Substitutions in a minibinder against an LRAT domain-containing protein

Let us begin with a leucine. It sits on the target just after two consecutive glycines, where a loop turns back into a strand, so a bulky hydrophobic side chain lies beside a stretch of bare backbone. The target is an LRAT domain-containing protein from Helicobacter ailurogastricus, and our binder is a helical minibinder of 90 residues. All the structures and effects on binding here come from prediction, not from laboratory measurement.

The target sequence is: MTVVRRYHGGLEHTGIYVGSNQIIHWSENSKVETCNPEAFLQMGGDLALSIYVSCIGSSQVALRARAQVGHGIDERGPYDPLVNNSHRFVIECLSGQECKEDLLVKDPIEYCKVYLGADNWRVWDRGN

The starting binder is: SRRRRGALSALEELERNRRRSFRLMKRLYRKVVAASGGRGSPEETVRALGALLERELRGAPPSFARDALDIHAFLAPFSESFVRLLARDD

The predicted pose of the binder on its target:
Amino acid sequence: MTVVRRYHGGLEHTGIYVGSNQIIHWSENSKVETCNPEAFLQMGGDLALSIYVSCIGSSQVALRARAQVGHGIDERGPYDPLVNNSHRFVIECLSGQECKEDLLVKDPIEYCKVYLGADNWRVWDRGN
Amino acid sequence: SRRRRGALSALEELERNRRRSFRLMKRLYRKVVAASGGRGSPEETVRALGALLERELRGAPPSFARDALDIHAFLAPFSESFVRLLARDD
């Protein structure tokens, strides 16, 4: 599985599942971080009830995400919920191209359709 | 399968609550700007918005109130972007 979503209240946050119980995402700490799915969900607070996973994934997308772990402000600029959020990172992993000077909020769901052929999402089953 | 269907319904409710929260915060934002004559910094504006939001939510359903307060708390450190989002005509 490649793209994961969860909510913080009503706000969506996205990342890349790379296998081995690891999610890579561009966080509000201005860092490309790894976390496990439980930590990813907990960052969404009490109202983040589930992680939603695209039904189709890509090993190339996962490799692009792994290559960026540890990148911060120097590589990506500061996190910003409007113009430099988690969706920008996911879209760049999906497309393999940098999102330069197009700072609008992008829709990662549409990019999943285009680059993965993924138009369905399923709930990640939390056993704990 | 019922668990998965319930989670998708919860997603729809969260999206509805997000829209409702932003409508409320945009209305309260306009009150803050009017009261300050447009002179507050983004940080001051967000703080004043938070105070009005807490008062407005005292009679609201607990789940909606929590969602709205969580959104405000998340965006508050990014005050310039938060104000730009609240000021947009959409």

That leucine is the target's L11, and the binder meets it with F22, I71, F74 and L75. Binder helix 1 runs past the target's Y7 and Y52, while helix 4 lies against the target's D80 and L82. We build each variant on the running best and compare the two.

We start with L75Y/S81R, and the predicted outcome is a loss of binding. In the starting binder, L75 rests against the target's L11 and P81, and S81 hydrogen bonds to the target's D80. Both replacements are larger, so crowding is plausible, but the variant cannot be placed reliably on the target and we have no new contacts to read.

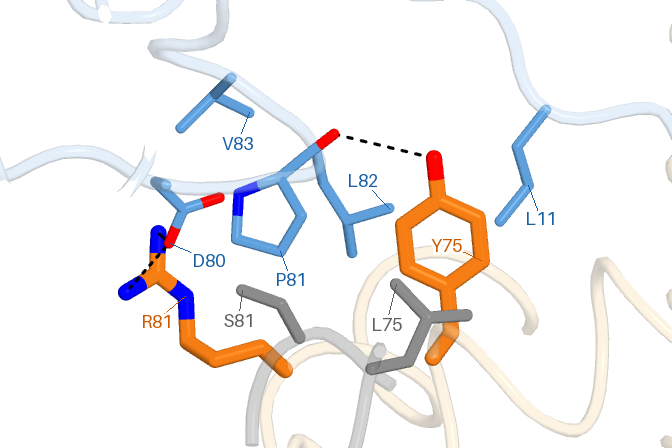
L75Y/S81R is shown with old side chains in gray, new ones in orange, and target residues, including L11, D80 and P81, in blue. Only one of the repeated predictions is pictured each time, with dashes for its possible hydrogen bonds; the text counts only contacts that most of the models share.

For L14V/R84G, the computed call on binding is neutral. Valine still reaches the target's Y7 from helix 1, and position 84 makes no lasting contact as either arginine or glycine. We keep the starting design.

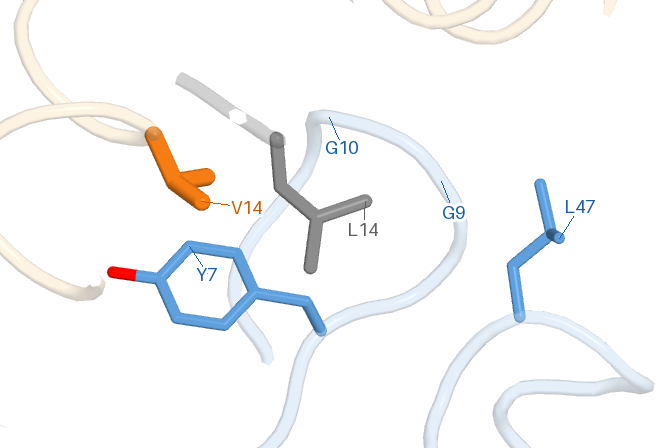
L14V is shown beside the target's Y7, G9, G10 and L47.

Modelling L14S/R88H suggests essentially unchanged binding. Serine only grazes the target's Y7 and G10, and neither residue at 88 engages the target steadily. Elsewhere, binder L8 leaves the target's Y52 as binder R84 finds the target's L82. A large side chain at 14 appears dispensable here, but the variant is not adopted.

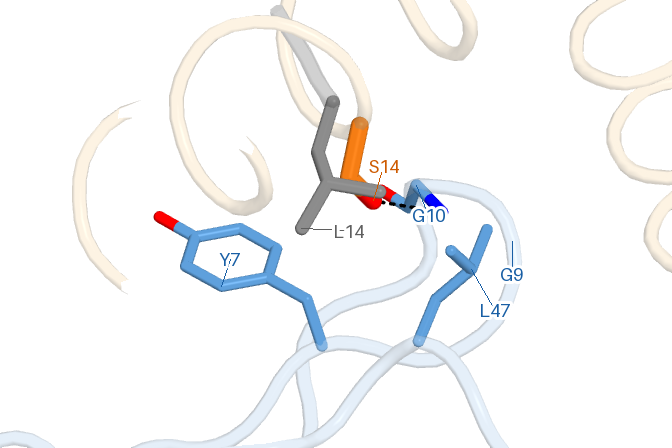
L14S is shown with the target's Y7, G9, G10 and L47.

It seems that A10R/F78Y is favorable to predicted binding. The ring at 78, in a binder loop, already lies against the target's Y79 and P81, and as tyrosine it also reaches D80, where a hydroxyl may suit the polar surroundings. Position 10 skims the target's L49 before and after, and binder E15 loses its hydrogen bond to the target's Y7. We cannot divide the credit, and both substitutions enter the running best.

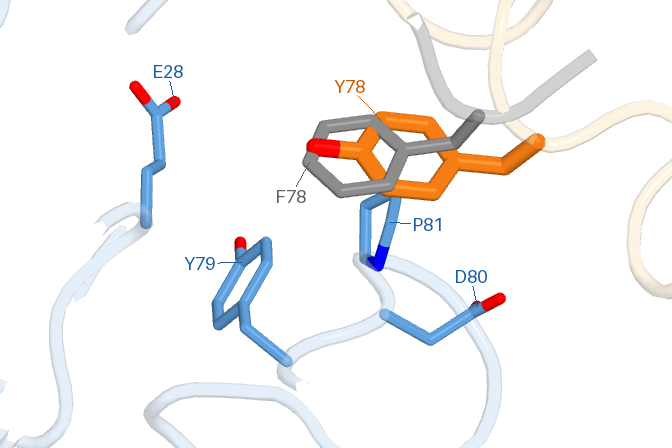
F78Y is shown near the target's Y79, D80 and P81.

The S81T variant's predicted affinity decreases. Threonine keeps the hydrogen bond to the target's D80 and the contact with L82, and adds packing against D80 and V83. Meanwhile, binder R18 slips off the target's L11. So more local contact need not help. My inference is that even one extra methyl group nudges helix 4 out of position.

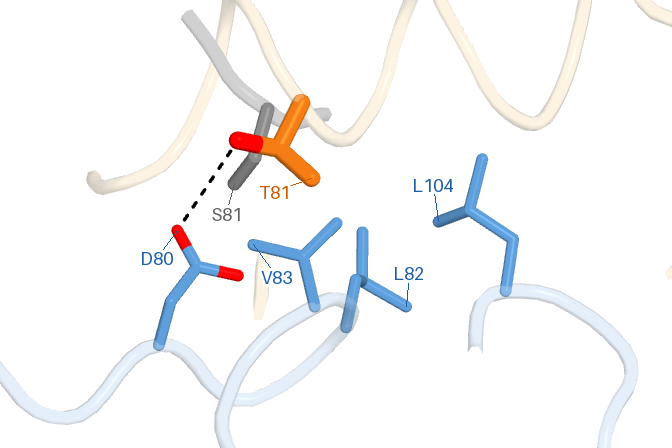
S81T is shown among the target's D80, L82 and V83.

The R3S/I71Q variant underperforms the running best in modelled binding. Serine gives up the salt bridge from R3 to the target's D125. On helix 3, isoleucine sits against the target's G10 and L11, whereas glutamine merely brushes them. Either loss could matter, and a new salt bridge from binder R88 to the target's D102 apparently does not compensate.

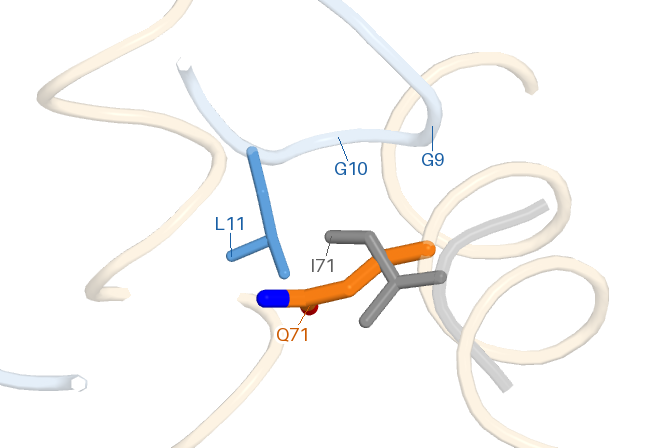
I71Q is shown beside the target's G9, G10 and L11.

The expected outcome of L8R/R58A is no real change in binding. Binder L8 contacts the target's Y52 and V123, and arginine retains only a light touch on Y52. Position 58, in a loop, has no stable contact either way. The packing at 8 seems to count for little, and the running best stands.

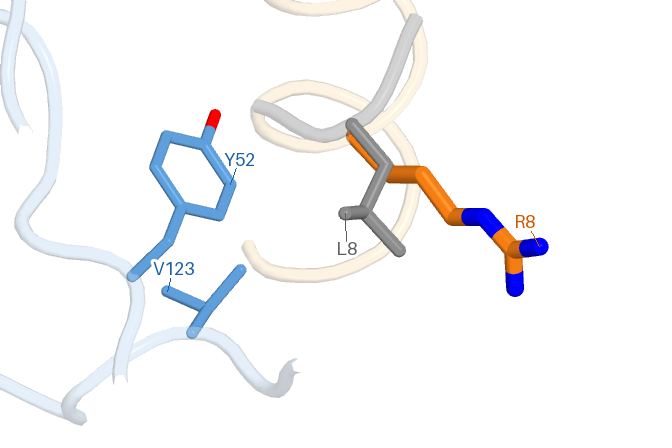
L8R is shown with the target's Y52 and V123.

When R66W/L75F is evaluated for binding, the prediction is unfavorable. Tryptophan loses the faint contact R66 has with the target's L47. Phenylalanine at 75 keeps the target's L11 and P81 but not L82, and binder R18 and F22 both come away from that L11. Both variants with an aromatic ring at 75 fare poorly, although neither tests it alone.

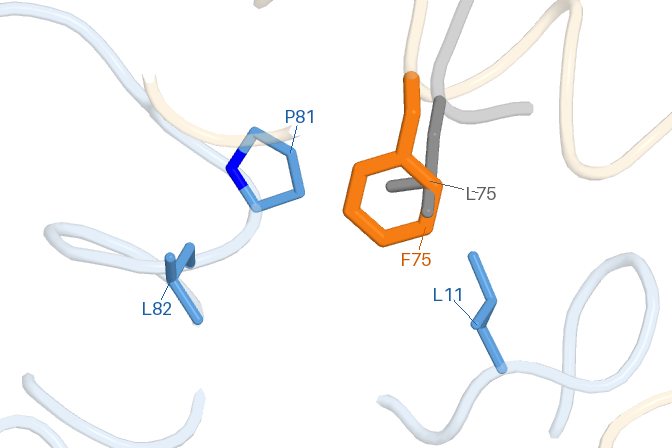
L75F is shown among the target's L11, P81 and L82.

Modelling S81M suggests much poorer binding. Methionine has no hydroxyl to offer the target's D80, and the prediction settles on no dependable arrangement of the complex. Recall that threonine keeps the hydrogen bond and still falls behind. Taking these with the earlier arginine, I infer that position 81 needs to be small, and probably benefits from the hydroxyl too.

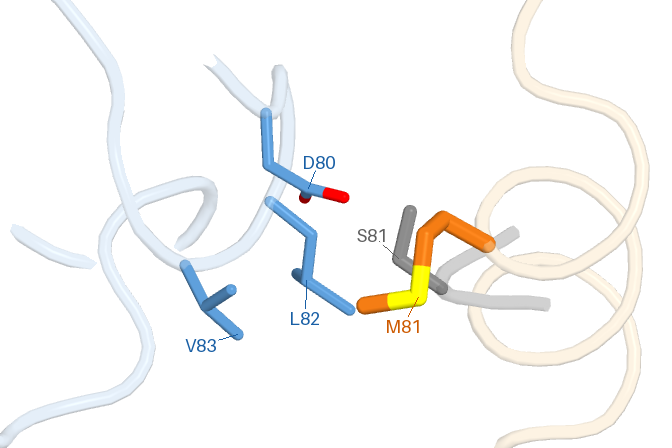
S81M is shown near the target's D80, L82 and V83.

Placed in the running best, R4E/H72F seems inconsequential for predicted binding. Reversing the charge at 4 removes a salt bridge with the target's D125 but preserves contact with V123, and position 72 holds no target residue before or after. That bridge looks expendable, as exposed salt bridges often are. Neither substitution is kept.

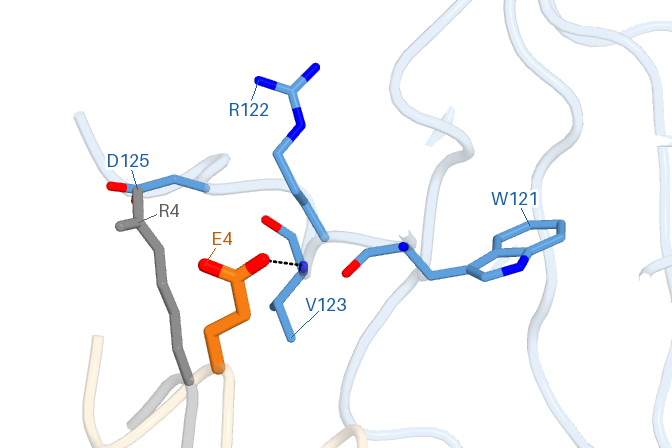
R4E is shown beside the target's W121, V123 and D125.

The D70S variant's computed affinity increases. Both aspartate and serine contact the target's G9 from helix 3, and elsewhere binder L11 loses touch with the target's Y7, so the contacts do not explain the gain. Perhaps a small neutral side chain is easier than a carboxylate to shield from water against the glycine loop. We carry D70S forward.

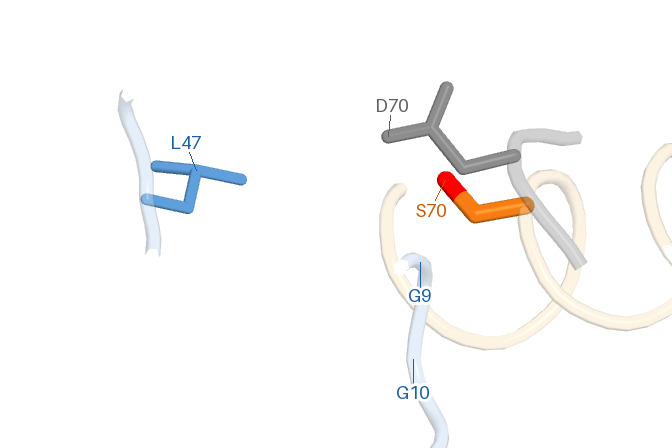
D70S is shown with the target's G9, G10 and L47.

In predicted binding, E15Q/F82A falls far short of the running best. Glutamine trades the salt bridge between E15 and the target's R5 for a hydrogen bond to D107, and alanine loses the slight contact F82 has with the target's L82. Binder R4 and L8 also leave the target's V123, and binder Y78 leaves its D80. The missing charge may matter, or the ring at 82 may support the binder's own fold.

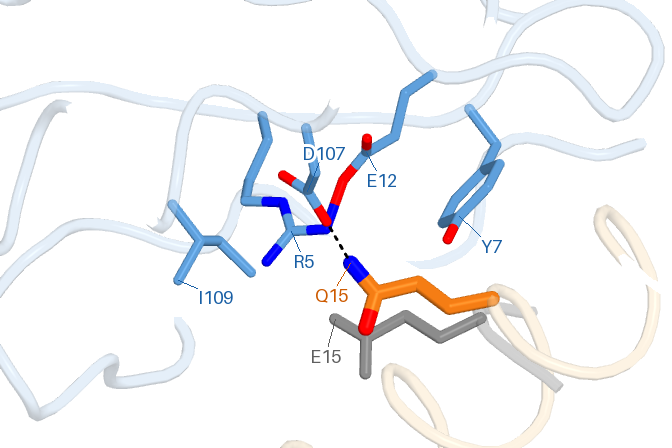
E15Q is shown near the target's R5, E12 and D107.

The outcome of I71Q alone is a large predicted loss of binding. The hydrogen bond between its backbone and that of the target's G9 survives, as does contact with L11, but contact with G10 goes. Helix 1 also loosens from the target's V123 and L49. Here the substitution is isolated, and a reasonable reading is that this spot prefers a branched hydrocarbon to a polar amide.

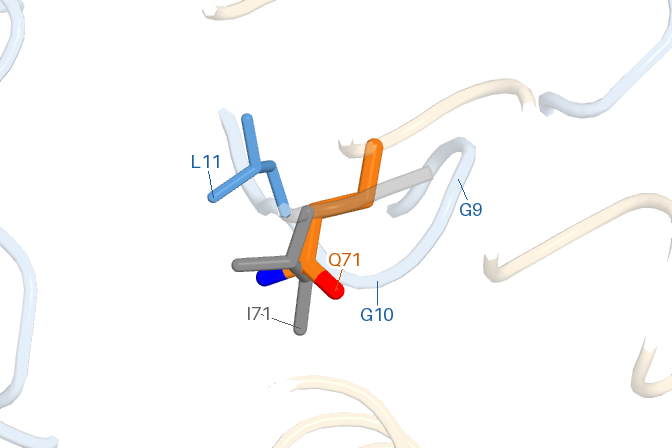
I71Q is shown against the target's G9, G10 and L11.

For A7Q/R18K, the computed call on binding is unfavorable. Position 7 keeps its backbone hydrogen bond to the target's Y52, but its packing shifts from Y52 to V123. Lysine at 18 preserves both the salt bridge with the target's E12 and the contact with its L11. These modest changes do not tell us which substitution is responsible.

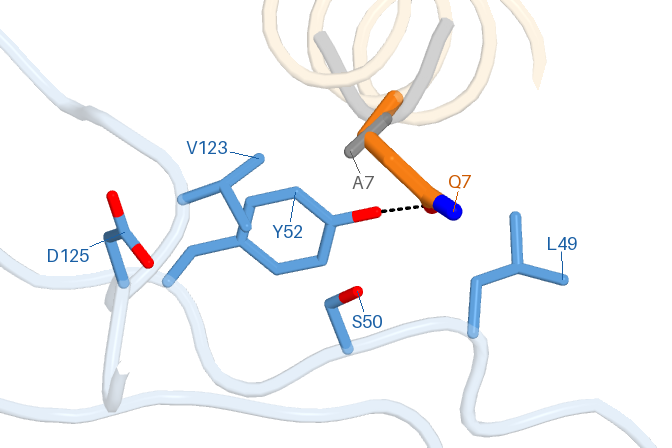
A7Q is shown among the target's L49, Y52 and V123.

The prediction for E15F/I71N suggests far poorer binding. Phenylalanine leans on the target's Y7 but forfeits the salt bridge with R5. Asparagine hydrogen bonds to the backbone of the target's G9, yet isoleucine's packing against G10 and L11 is gone, as is the hydrogen bond from binder A7 to the target's Y52. This agrees with the earlier variants at both positions, without separating them.

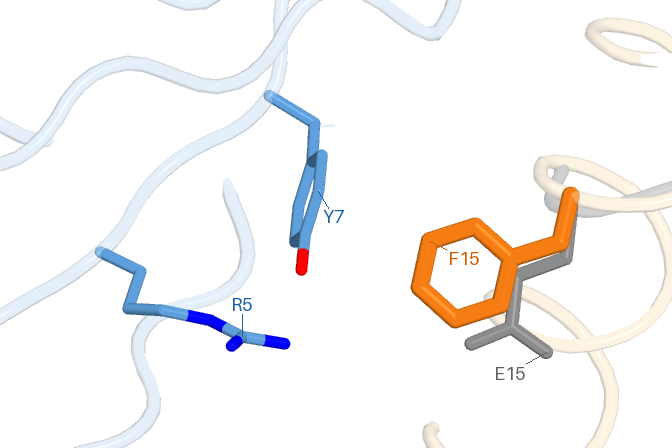
E15F is shown by the target's R5 and Y7, with the old binder laid onto the new pose.

It seems that L14S/S70D is unfavorable to modelled binding. Serine at 14 keeps the target's Y7 but loses E12, while position 70 stays against the target's G9. Since L14S was tolerated earlier and S70D undoes an isolated gain, the returning aspartate is the likelier cause.

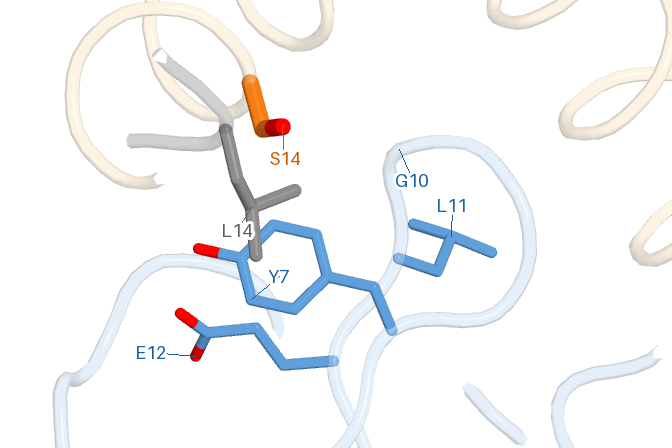
L14S is shown beside the target's Y7, L11 and E12.

The F74Q/L85Y variant's predicted affinity rises. Glutamine gives up the ring's contacts with the target's E28 and P81, stays against H8 and L11, and adds a hydrogen bond to the H8 backbone. Tyrosine at 85 keeps the target's L82 but not L104 or V105. New hydrogen bonds also join binder S70 to the target's G10 backbone and binder R18 to its Y7. Better polar pairing may outweigh the lost packing, though neither substitution is tested alone. Both join the running best.

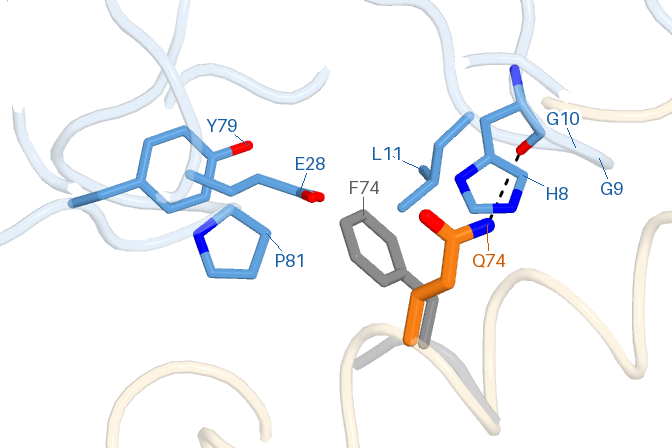
F74Q is shown among the target's H8, L11, E28 and P81.

The R88V variant's expected binding parallels the running best. Arginine, in a binder loop, forms a salt bridge with the target's D102 and touches L103, and valine does neither. Here is another charge pair that appears to contribute little. We stay with R88.

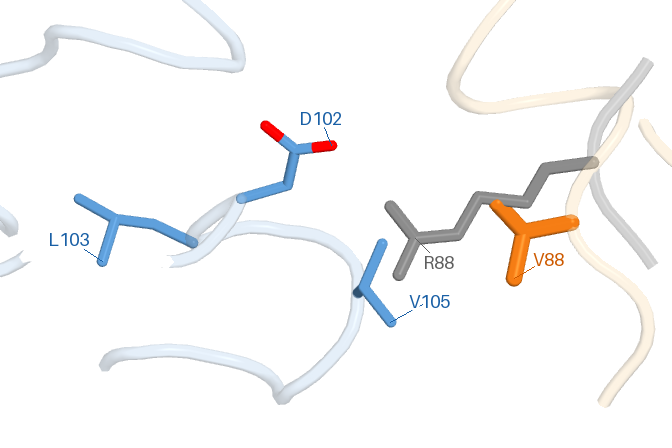
R88V is shown near the target's D102, L103 and V105.

The predicted outcome of L11V/R18N is a loss of binding. The binder's L11 lies against the target's R5 and Y52, whereas valine meets L49 instead. Asparagine loses arginine's hydrogen bond to the target's Y7 and salt bridge with D107, and bonds to the G10 backbone, while binder S70 switches to the target's G9. Both shorter side chains may lack the reach needed from helix 1, and neither is kept.

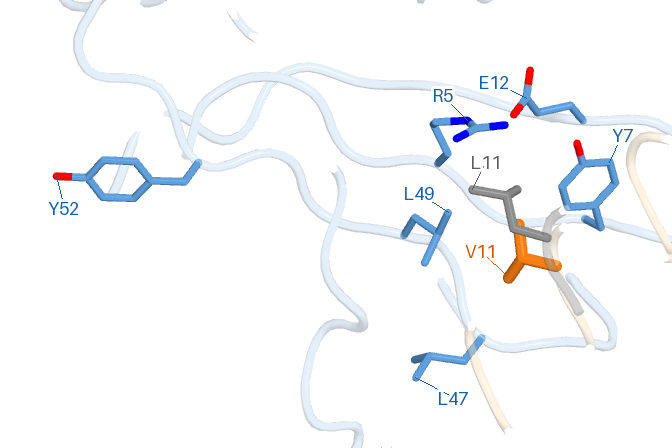
Binder L11V is shown with the target's R5, L49 and Y52.

The best design overall therefore carries A10R/D70S/F74Q/F78Y/L85Y. It is predicted to bind far better than the start, and its interface is modelled with confidence.

Its sequence is: SRRRRGALSRLEELERNRRRSFRLMKRLYRKVVAASGGRGSPEETVRALGALLERELRGAPPSFARDALSIHAQLAPYSESFVRYLARDD

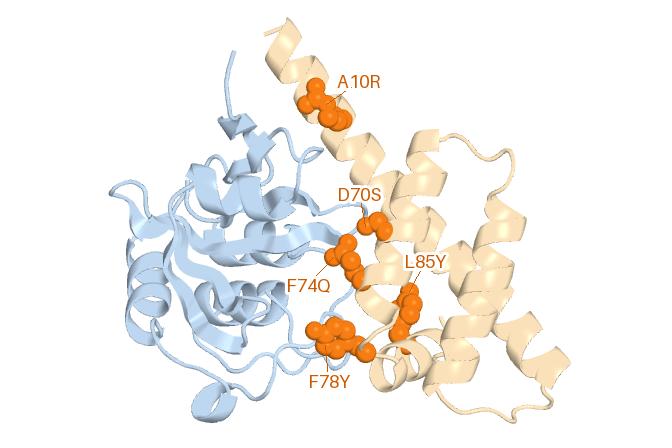
The whole final complex is shown with the target in pale blue, the binder in pale orange, and side chains that differ from the start as orange spheres.

So what does this target want from a binder? The predictions favor hydrophobic cover for its L11, with neutral hydrogen bonding partners for the backbone next door. The clearest evidence, from single substitutions, supports isoleucine over glutamine at binder position 71, serine over aspartate at 70, and a small serine at 81 facing the target's D80.

Paired substitutions give less certain support to glutamine at 74 with tyrosine at 85, tyrosine at 78 with arginine at 10, and keeping the binder's L75 and F82. Along binder helix 1, the predictions favor a small A7, a hydrophobic L11, an acidic E15 opposite the target's R5, and a long R18 reaching its Y7 and D107.

They disfavor polar amides at 71, anything larger than serine at 81, a negative charge at 70, and possibly aromatic rings at 75. Binder positions 4, 8, 14 and 88 look more forgiving, which reminds us that a contact can appear in a model and still contribute little to predicted binding.